Binder mutations at a helical surface of a Paracoccus DUF1127 protein

The binder covers a largely helical surface of its target, a DUF1127 domain-containing protein from Paracoccus, where exposed leucines lie among aspartates, glutamates and arginines. It is an 85-residue minibinder that meets this surface with its first and third helices. All structures and binding changes described here are predictions from a computational model, and none is measured.

Target sequence: MTLTATNIERRNDNGLVAKLIGSINAYILGRRVAKRTTEELNALRDRDLADLGISRLDIARLAAEARKAAVAKHLAA

Starting binder sequence: QSDEFRRKFRRVAKRHVLRRVRRRFRRGDDDDIDRAVDALVDKFFREFEAAHRGKKITITTLIRALVELAPFITSIASEIIRFLN

The two are predicted to dock like this:
């Protein structure tokens, strides 16, 4: 379910409350995505990471990129 | 980021999922586990490629796909094998 202009009007507060709730939801989603990405990449064996062309040193950066992408997608919806 | 990279990614996904599924089942189910994991990874990878047709697939997008699909495929494979037993 995405928020549209019609859905925003039905929320009665028309902007500020919906924007605050959306920001909180985006923050929570981003933290979950970063945590999950870090866990999954750390669970890969060294051979797996080498096949993908990434280092364990890249994992923090890749998790941050995944967080940004997920937040952007969530806010655009 | 070529067909070779996509094949390597698919191979990594299969190894990763297979390792998770085998932790849950005894050695005697290996052929069923291999077939279920192969079929499921192939199915979801095709759906991923169809959803990204005509787009350059970045390493970040592939990592998100791996992160999202591996636990899901592991769950499905585990349910199928548990049902057959």
């Amino acid at each position: 379910m995405t928020l549209t202009a019609t859905n925003i009007e039905r929320r009665n507060d028309n902007g500020l409350v919906a924007k605050l709730i959306g920001s909180i939801n985006a923050y929570i989603l981003g933290r979950r995505v970063a945590k999950r990405t870090t866990e999954e990449l750390n669970a890969l064996r060294d051979r797996d990471l080498a096949d993908l062309g990434i280092s364990r040193l890249d994992i923090a950066r890749l998790a941050a990129e995944a967080r940004k992408a997920a937040v952007a997608k969530h806010l655009a919806a | 980021q070529s067909d070779e990279f996509r094949r390597k990614f698919r191979r990594v996904a299969k190894r990763h999922v297979l390792r998770r599924v085998r932790r849950r089942f005894r050695r005697g189910d290996d052929d069923d586990i291999d077939r279920a994991v192969d079929a499921l990874v192939d199915k979801f990878f095709r759906e991923f490629e169809a959803a990204h047709r005509g787009k350059k697939i970045t390493i970040t997008t592939l990592i998100r796909a791996l992160v999202e699909l591996a636990p899901f495929i592991t769950s499905i494979a585990s349910e199928i094998i548990r049902f057959l037993n």

In the starting design, binder helix 1 directs Arg15, Arg19 and Arg20 toward the target's acidic Glu40, Asp48 and Asp51, while the binder's Phe5, Phe9 and Val12 gather around target Leu52. Helix 3 lies against target Leu41, Leu44 and their surroundings. Each candidate is made from the best design so far, initially the starting design. Residues belong to the binder unless assigned to the target.

1. Between the starting design and the candidate with His16Phe, Ile63Met, Arg64Tyr and Val67Asn, the better predicted binder is the starting design, by a wide margin. His16 originally hydrogen-bonds to target Glu40, and Val67 rests on target Arg36, Thr37 and Glu40. Phenylalanine cannot form that bond, and asparagine puts a polar group where a nonpolar one sat. Either may contribute, but the candidate cannot be placed reliably on the target, so its contacts are unknown.

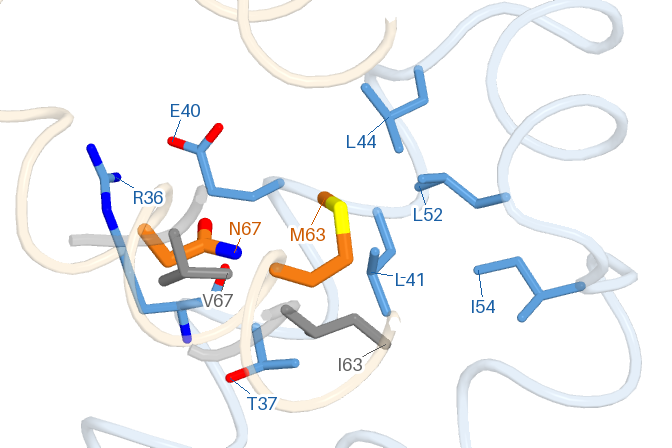
Ile63Met and Val67Asn are overlaid on the earlier design's pose, with old side chains gray, new ones orange and target residues, including Thr37, Glu40 and Leu41, blue. In every panel, a dashed line is a polar contact in that particular model; the text goes by what most predictions agree on, which may be fewer bonds.

2. With Arg22Lys, Asp32Glu, Thr60Met and Ile63Val, predicted affinity for the target is roughly maintained. Position 60 trades a hydrogen bond to target Glu65 for packing against target Leu62, Glu65 and Ala66. The shorter Val63 keeps target Leu41 but loses target Leu62, so gains and losses may cancel. Positions 22 and 32 make no lasting contact, and none of the mutations is kept.

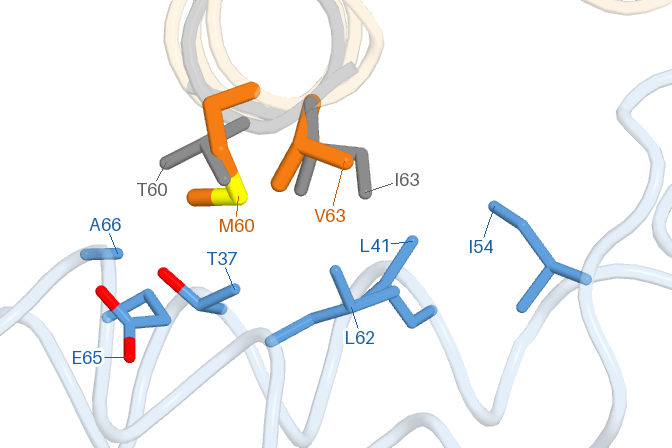
Thr60Met and Ile63Val are shown with target Leu41, Leu62, Glu65 and Ala66.

3. The expectation is that Val12Thr, Arg15Val and Arg64Ala together weaken binding. Arg15 forms salt bridges with target Asp48 and Asp51, which valine cannot replace, and threonine brings a hydroxyl to where Val12 meets target Leu52. These are plausible costs, although the candidate's binding geometry is uncertain.

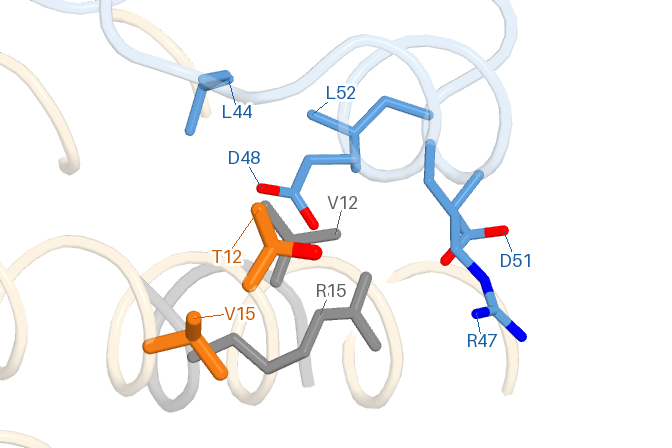
Val12Thr and Arg15Val appear beside target Asp48, Asp51 and Leu52.

4. The mutations under evaluation are Phe9His, Arg15Ser and Leu66Ile, and the result is a much looser predicted binder than the best design so far. Beforehand, Phe9 and Leu66 touch target Leu52 and Leu44, respectively. No dependable complex emerges afterwards, but serine is short and uncharged, and so is unlikely to hold the target aspartates as Arg15 does.

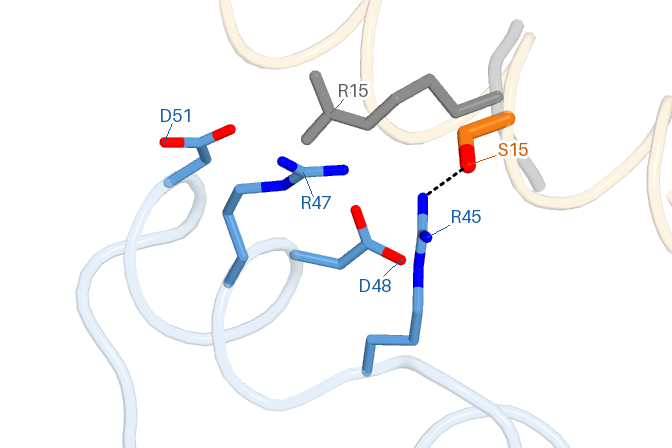
Arg15Ser is shown with target Arg45, Arg47, Asp48 and Asp51.

5. Of the best design so far and its Phe5Tyr, Arg15Phe and Ile63Tyr variant, the model strongly prefers the former. Phenylalanine removes a positive charge facing the target aspartates, and tyrosine may be too bulky for the space Ile63 fills against target Leu41 and Leu62. With no trustworthy placement of the candidate, both explanations remain inferences.

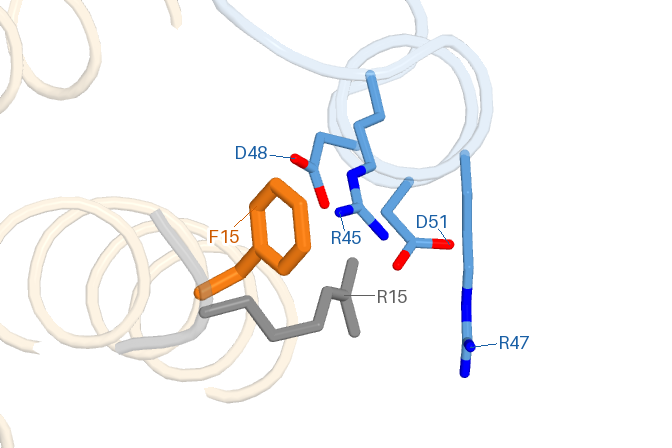
Arg15Phe is superimposed on the earlier pose near target Arg47, Asp48 and Asp51.

6. With Phe5Tyr, Phe9Leu, Ile63Val and Leu66Gln, computed affinity decreases. All the original side chains contact target leucines, and the new contacts are unresolved. Ile63Val is tolerated in candidate 2, so suspicion falls more on the altered packing around target Leu52 or on the polar glutamine near target Leu44.

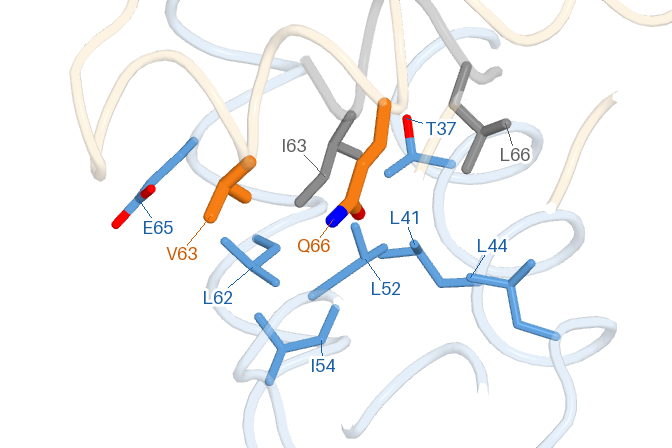
Ile63Val and Leu66Gln are laid onto the earlier pose beside target Leu41, Leu44 and Leu62.

7. Arg15Tyr, Arg19Ala and Arg20Tyr are expected to weaken binding. These arginines supply the salt bridges from helix 1 to target Glu40, Asp48 and Asp51, and all the replacements are neutral. Lost charge pairing is a likely cause, though the model does not settle on a bound arrangement.

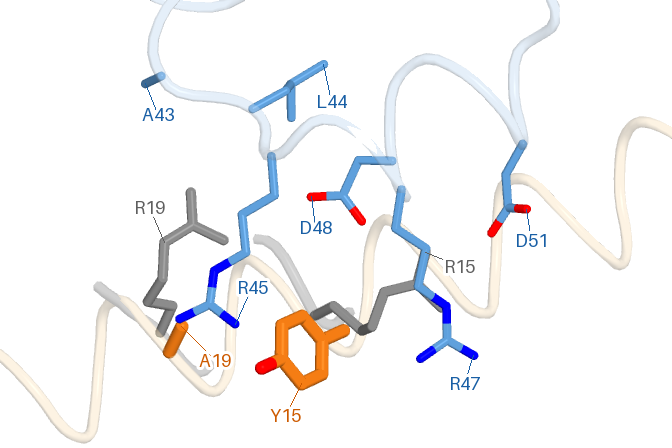
Arg15Tyr and Arg19Ala are overlaid on the earlier pose with target Arg45, Asp48 and Asp51.

8. This candidate combines Arg15His, His16Phe, Arg19Gly and Val67Trp, and it is modelled as a far looser binder than the best design so far. Its position on the target is unclear, but it lacks the arginines that pair with target Asp48. Glycine may also destabilize helix 1, and tryptophan may crowd the site Val67 occupies beside target Thr37.

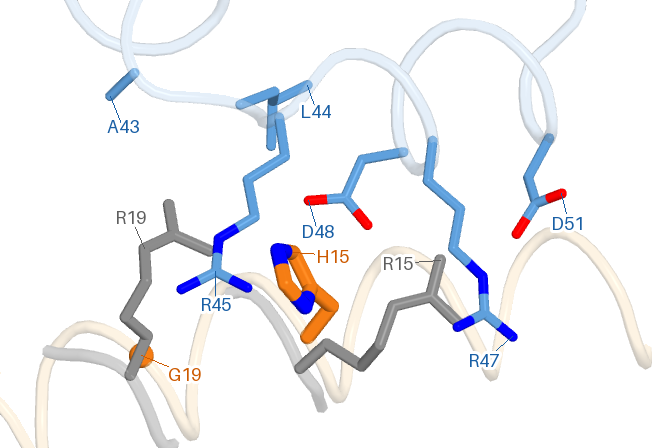
Arg15His and Arg19Gly are placed on the earlier pose near target Arg45, Arg47, Asp48 and Asp51.

9. Between the candidate with Phe9Val, Val12Asp, Arg64Lys and Val67Ala and the best design so far, the latter is by far the better predicted binder. Val12 sits against target Asp48 and Leu52, so an aspartate there would probably face both a like charge and a hydrophobic neighbour. The smaller residues at 9 and 67 may lose packing too, but no reliable structure confirms this.

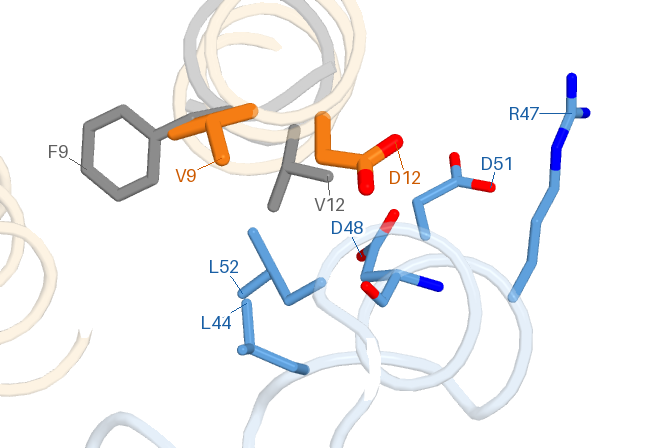
Val12Asp and Phe9Val are superimposed on the earlier pose with target Asp48, Asp51 and Leu52.

10. With His16Ser, Leu18Thr, Thr60Met and Ile63Val, predicted affinity increases. Ser16 gives up the histidine's contacts with target Glu40, Ala43 and Leu44, and position 18 stays out of steady contact. Met60 lies against target Glu65 and Ala66, and Val63 against target Leu41. Elsewhere, Arg11 gains a salt bridge to target Asp51, while Phe5 eases off target Leu52 and Val67 off target Arg36. Candidate 2 shares the mutations at 60 and 63 without improving, which suggests a role for His16Ser or Leu18Thr, though neither is isolated. All four mutations are carried forward.

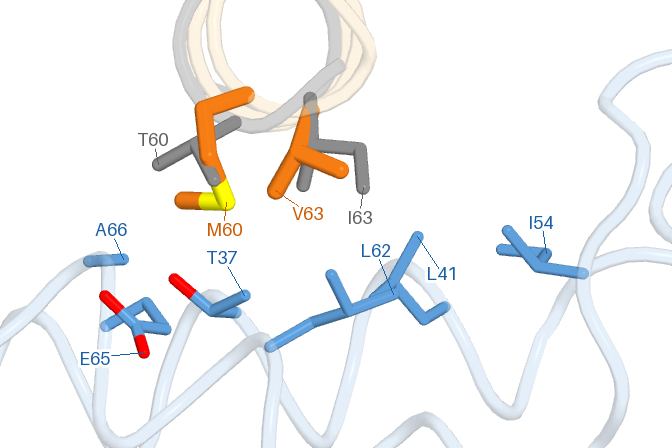
Ile63Val and Thr60Met appear with target Leu41, Leu62, Glu65 and Ala66.

11. The prediction is that Arg11Tyr, Arg15Gln and Ile59Trp greatly weaken binding relative to candidate 10. The arginines that pair with target Asp51 become neutral, and a large ring replaces the isoleucine touching target Ile54. Lost attraction or crowding could be responsible, but the new interface is undefined.

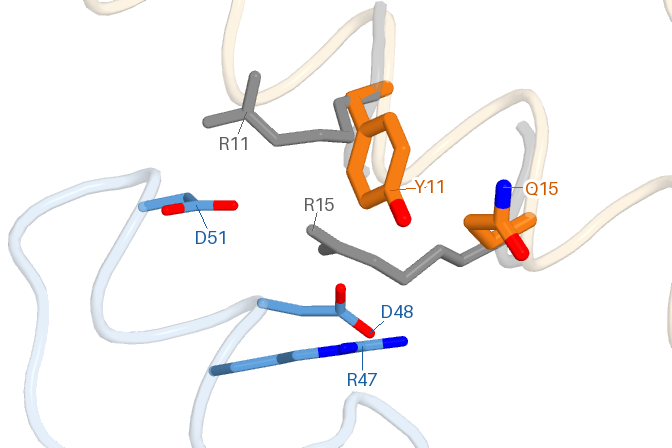
Arg15Gln and Arg11Tyr are laid onto the earlier pose beside target Arg47, Asp48 and Asp51.

12. Phe9Leu, Arg15Gln, Arg19Ile and Ala70Val are evaluated together, giving a much looser computed binder than the best design so far. Gln15 touches target Arg45 and Ile19 has no steady partner, so the salt bridges from these positions to target Asp48 and Asp51 disappear. Positions 9 and 70 only graze the target before and after. New packing elsewhere, including Val12 on target Leu44 and Pro71 on target Glu40, apparently cannot make up for the lost charge pairs.

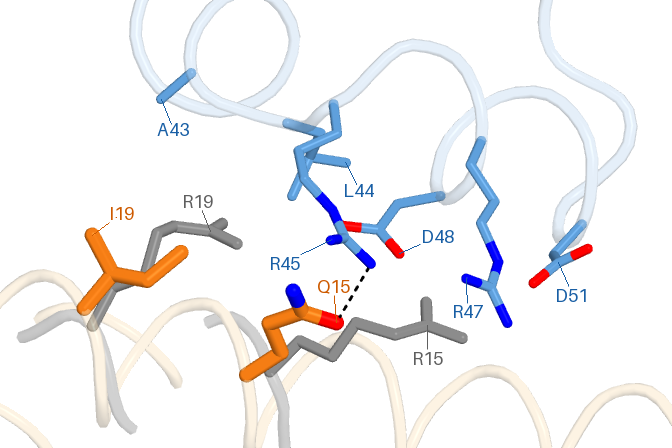
Arg15Gln and Arg19Ile are shown with target Arg45, Arg47, Asp48 and Asp51.

13. Of the best design so far and its Val12Leu, Arg19Tyr and Arg20His variant, the former is predicted to bind much better. The salt bridges from Arg19 to target Asp48 and from Arg20 to target Glu40 are presumably lost, and leucine may overfill the space beside target Asp48 and Leu52. The modelled complex is too uncertain to distinguish these effects.

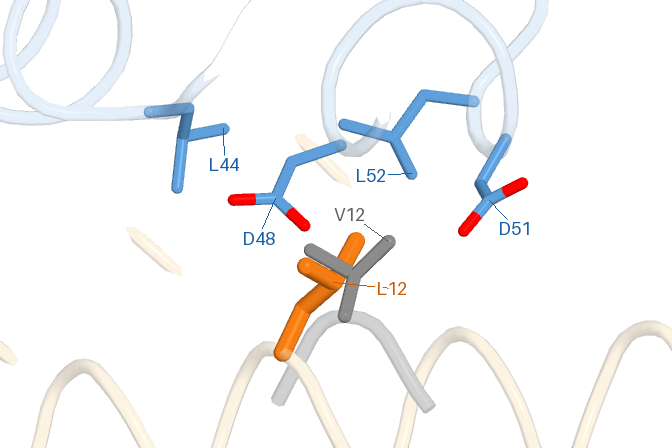
Val12Leu appears among target Leu44, Asp48, Asp51 and Leu52.

14. With Phe5Tyr, Phe9Arg, Arg19Glu and Val63Ala, modelled affinity falls sharply. No clear binding mode results. Glutamate at 19 could in principle pair with target Arg45, but it would also repel target Asp48, the arginine's former partner. Alanine at 63 probably covers target Leu41 less well than valine does.

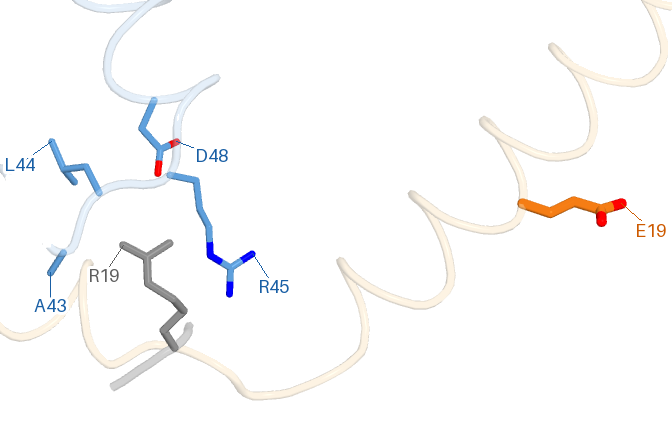
Arg19Glu is overlaid on the earlier pose near target Leu44, Arg45 and Asp48.

15. Arg11Tyr, Arg15Phe, Leu66Ile and Pro71Ala are expected to weaken binding severely. Leu66 and Pro71 only brush the target, whereas both arginines form salt bridges with target Asp51. Exchanging those charges for aromatic rings is the likelier cost, although the candidate's contacts cannot be assigned.

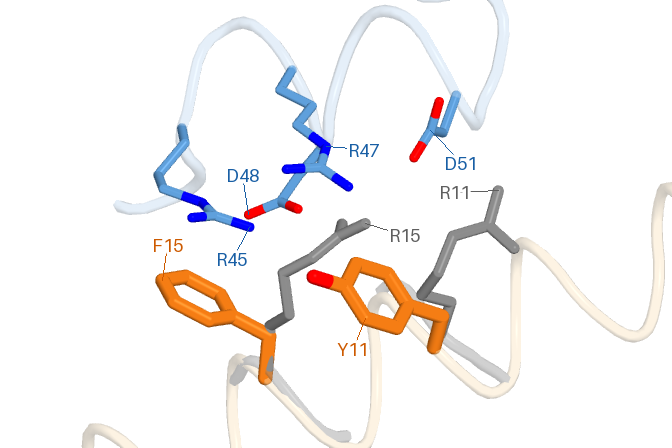
Arg15Phe and Arg11Tyr are shown with target Arg47, Asp48 and Asp51.

16. This candidate combines Ala36Val, Leu62Val and Ile76Thr, and it is a far tighter predicted binder than the best design so far. The binder's Leu62 only grazes target Leu52, whereas Val62 packs against it, and Phe5 regains its contact with the same residue. A closer hydrophobic fit may explain the gain. Positions 36 and 76 make no steady target contact but could act through the binder's fold, so no single mutation can be credited. All three are carried forward.

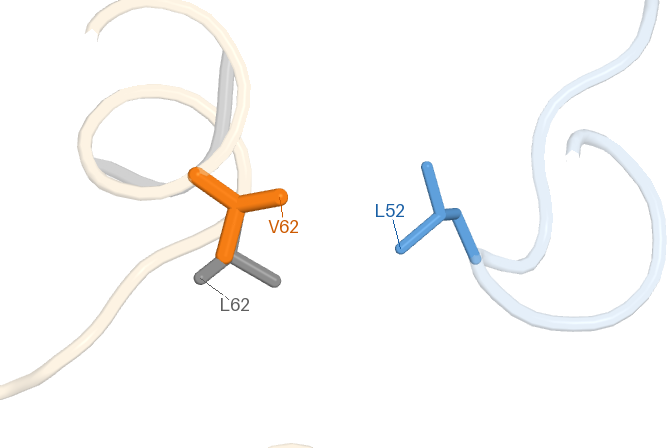
The binder's Leu62Val is shown beside target Leu52.

17. Between candidate 16 and its Phe5Met, Asp42Ser and Ile59Leu variant, neither is clearly the better predicted binder. Met5 loses contact with target Leu52, Leu59 preserves the packing on target Ile54, and position 42 remains out of contact. A new backbone hydrogen bond between Val67 and target Arg36 may offset the loss. The mutations are not kept.

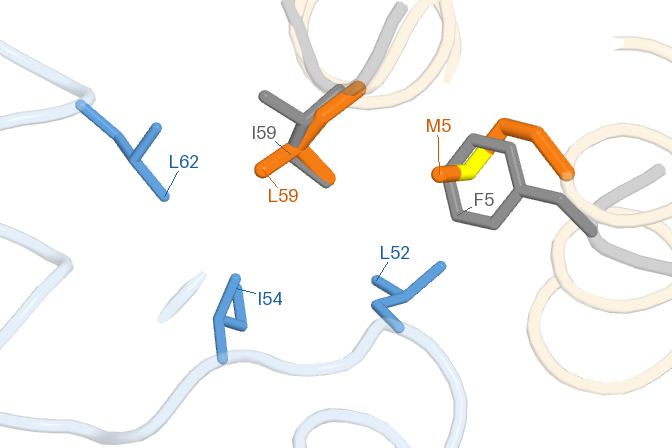
Ile59Leu and Phe5Met appear with target Leu52, Ile54 and Leu62.

18. With Lys8His, Arg19Ala and Met60Tyr, computed affinity drops steeply. Beforehand, Lys8 rests against target Asp51, Arg19 pairs with target Asp48, and Met60 lies on target Glu65 and Ala66. Alanine cannot keep the salt bridge, and a rigid tyrosine may fit less well than flexible methionine, but there is no reliable pose in which to check.

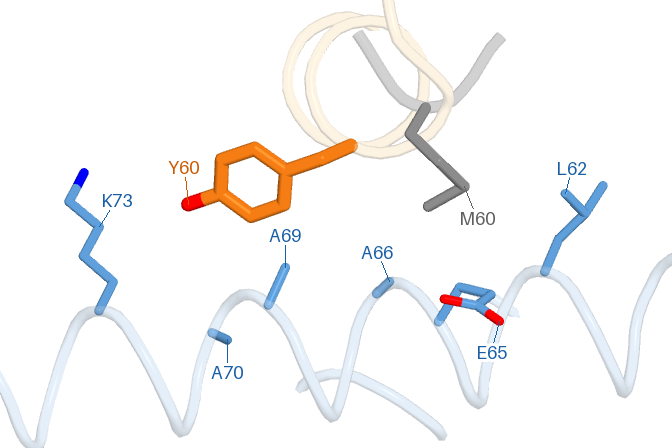
Met60Tyr is placed on the earlier pose near target Leu62, Glu65, Ala66 and Ala69.

19. The expectation is that Ser2Asn, Asp3Pro and Asp31Ala leave binding essentially unchanged. None of these positions holds a steady contact with the target before or after, which fits the result, although Val12 picks up a contact with target Asp51. The mutations are not kept.

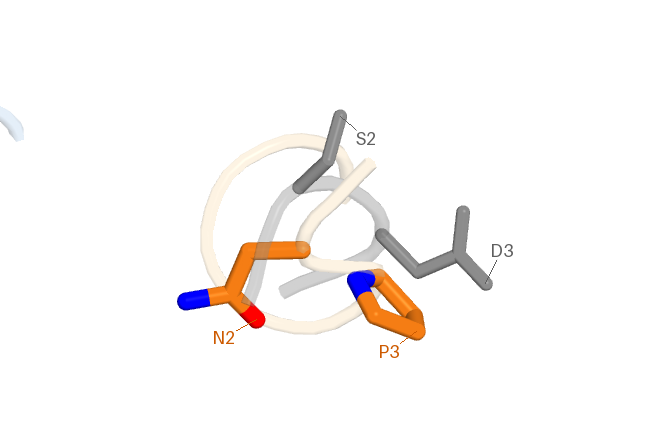
Ser2Asn and Asp3Pro are shown, with no target residue near enough to be drawn.

The best design overall is candidate 16, which has a confidently modelled interface and is predicted to bind far better than the starting design. It carries His16Ser, Leu18Thr, Ala36Val, Thr60Met, Leu62Val, Ile63Val and Ile76Thr.

Final binder sequence: QSDEFRRKFRRVAKRSVTRRVRRRFRRGDDDDIDRVVDALVDKFFREFEAAHRGKKITIMTVVRALVELAPFITSTASEIIRFLN

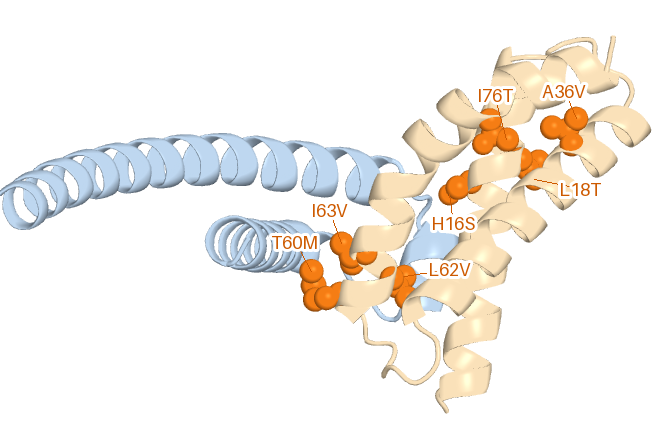
The final complex is shown with the target pale blue, the binder pale orange and the side chains that differ from the start as orange spheres.

For this target, the predictions favor a binder that pairs long, positively charged side chains with compact hydrophobic packing. On helix 1, they favor Arg15 facing target Asp48 and Asp51, Arg19 facing target Asp48, and Arg20 facing target Glu40, with Lys8 alongside target Asp51. Every candidate that replaces one of these arginines has weaker predicted binding, even though Arg15 and Arg19 lie close to the target's own Arg47 and Arg45.

The favored packing surrounds target Leu52 with Phe5, Val12 and Val62. It also sets Val63 against target Leu41, Val67 against target Thr37 and Glu40, isoleucine or leucine at 59 against target Ile54, and Met60 across target Glu65 and Ala66. The ring at position 5 and the original hydrogen bonds from positions 16 and 60 appear dispensable.

The predictions argue against neutral or acidic replacements for those arginines, polar or larger residues at 12 and 67, and either alanine or bulky aromatics at 63 and 67. Because every candidate carries several mutations, these preferences are inferred from combinations, and they are best supported at Arg15 and Arg19.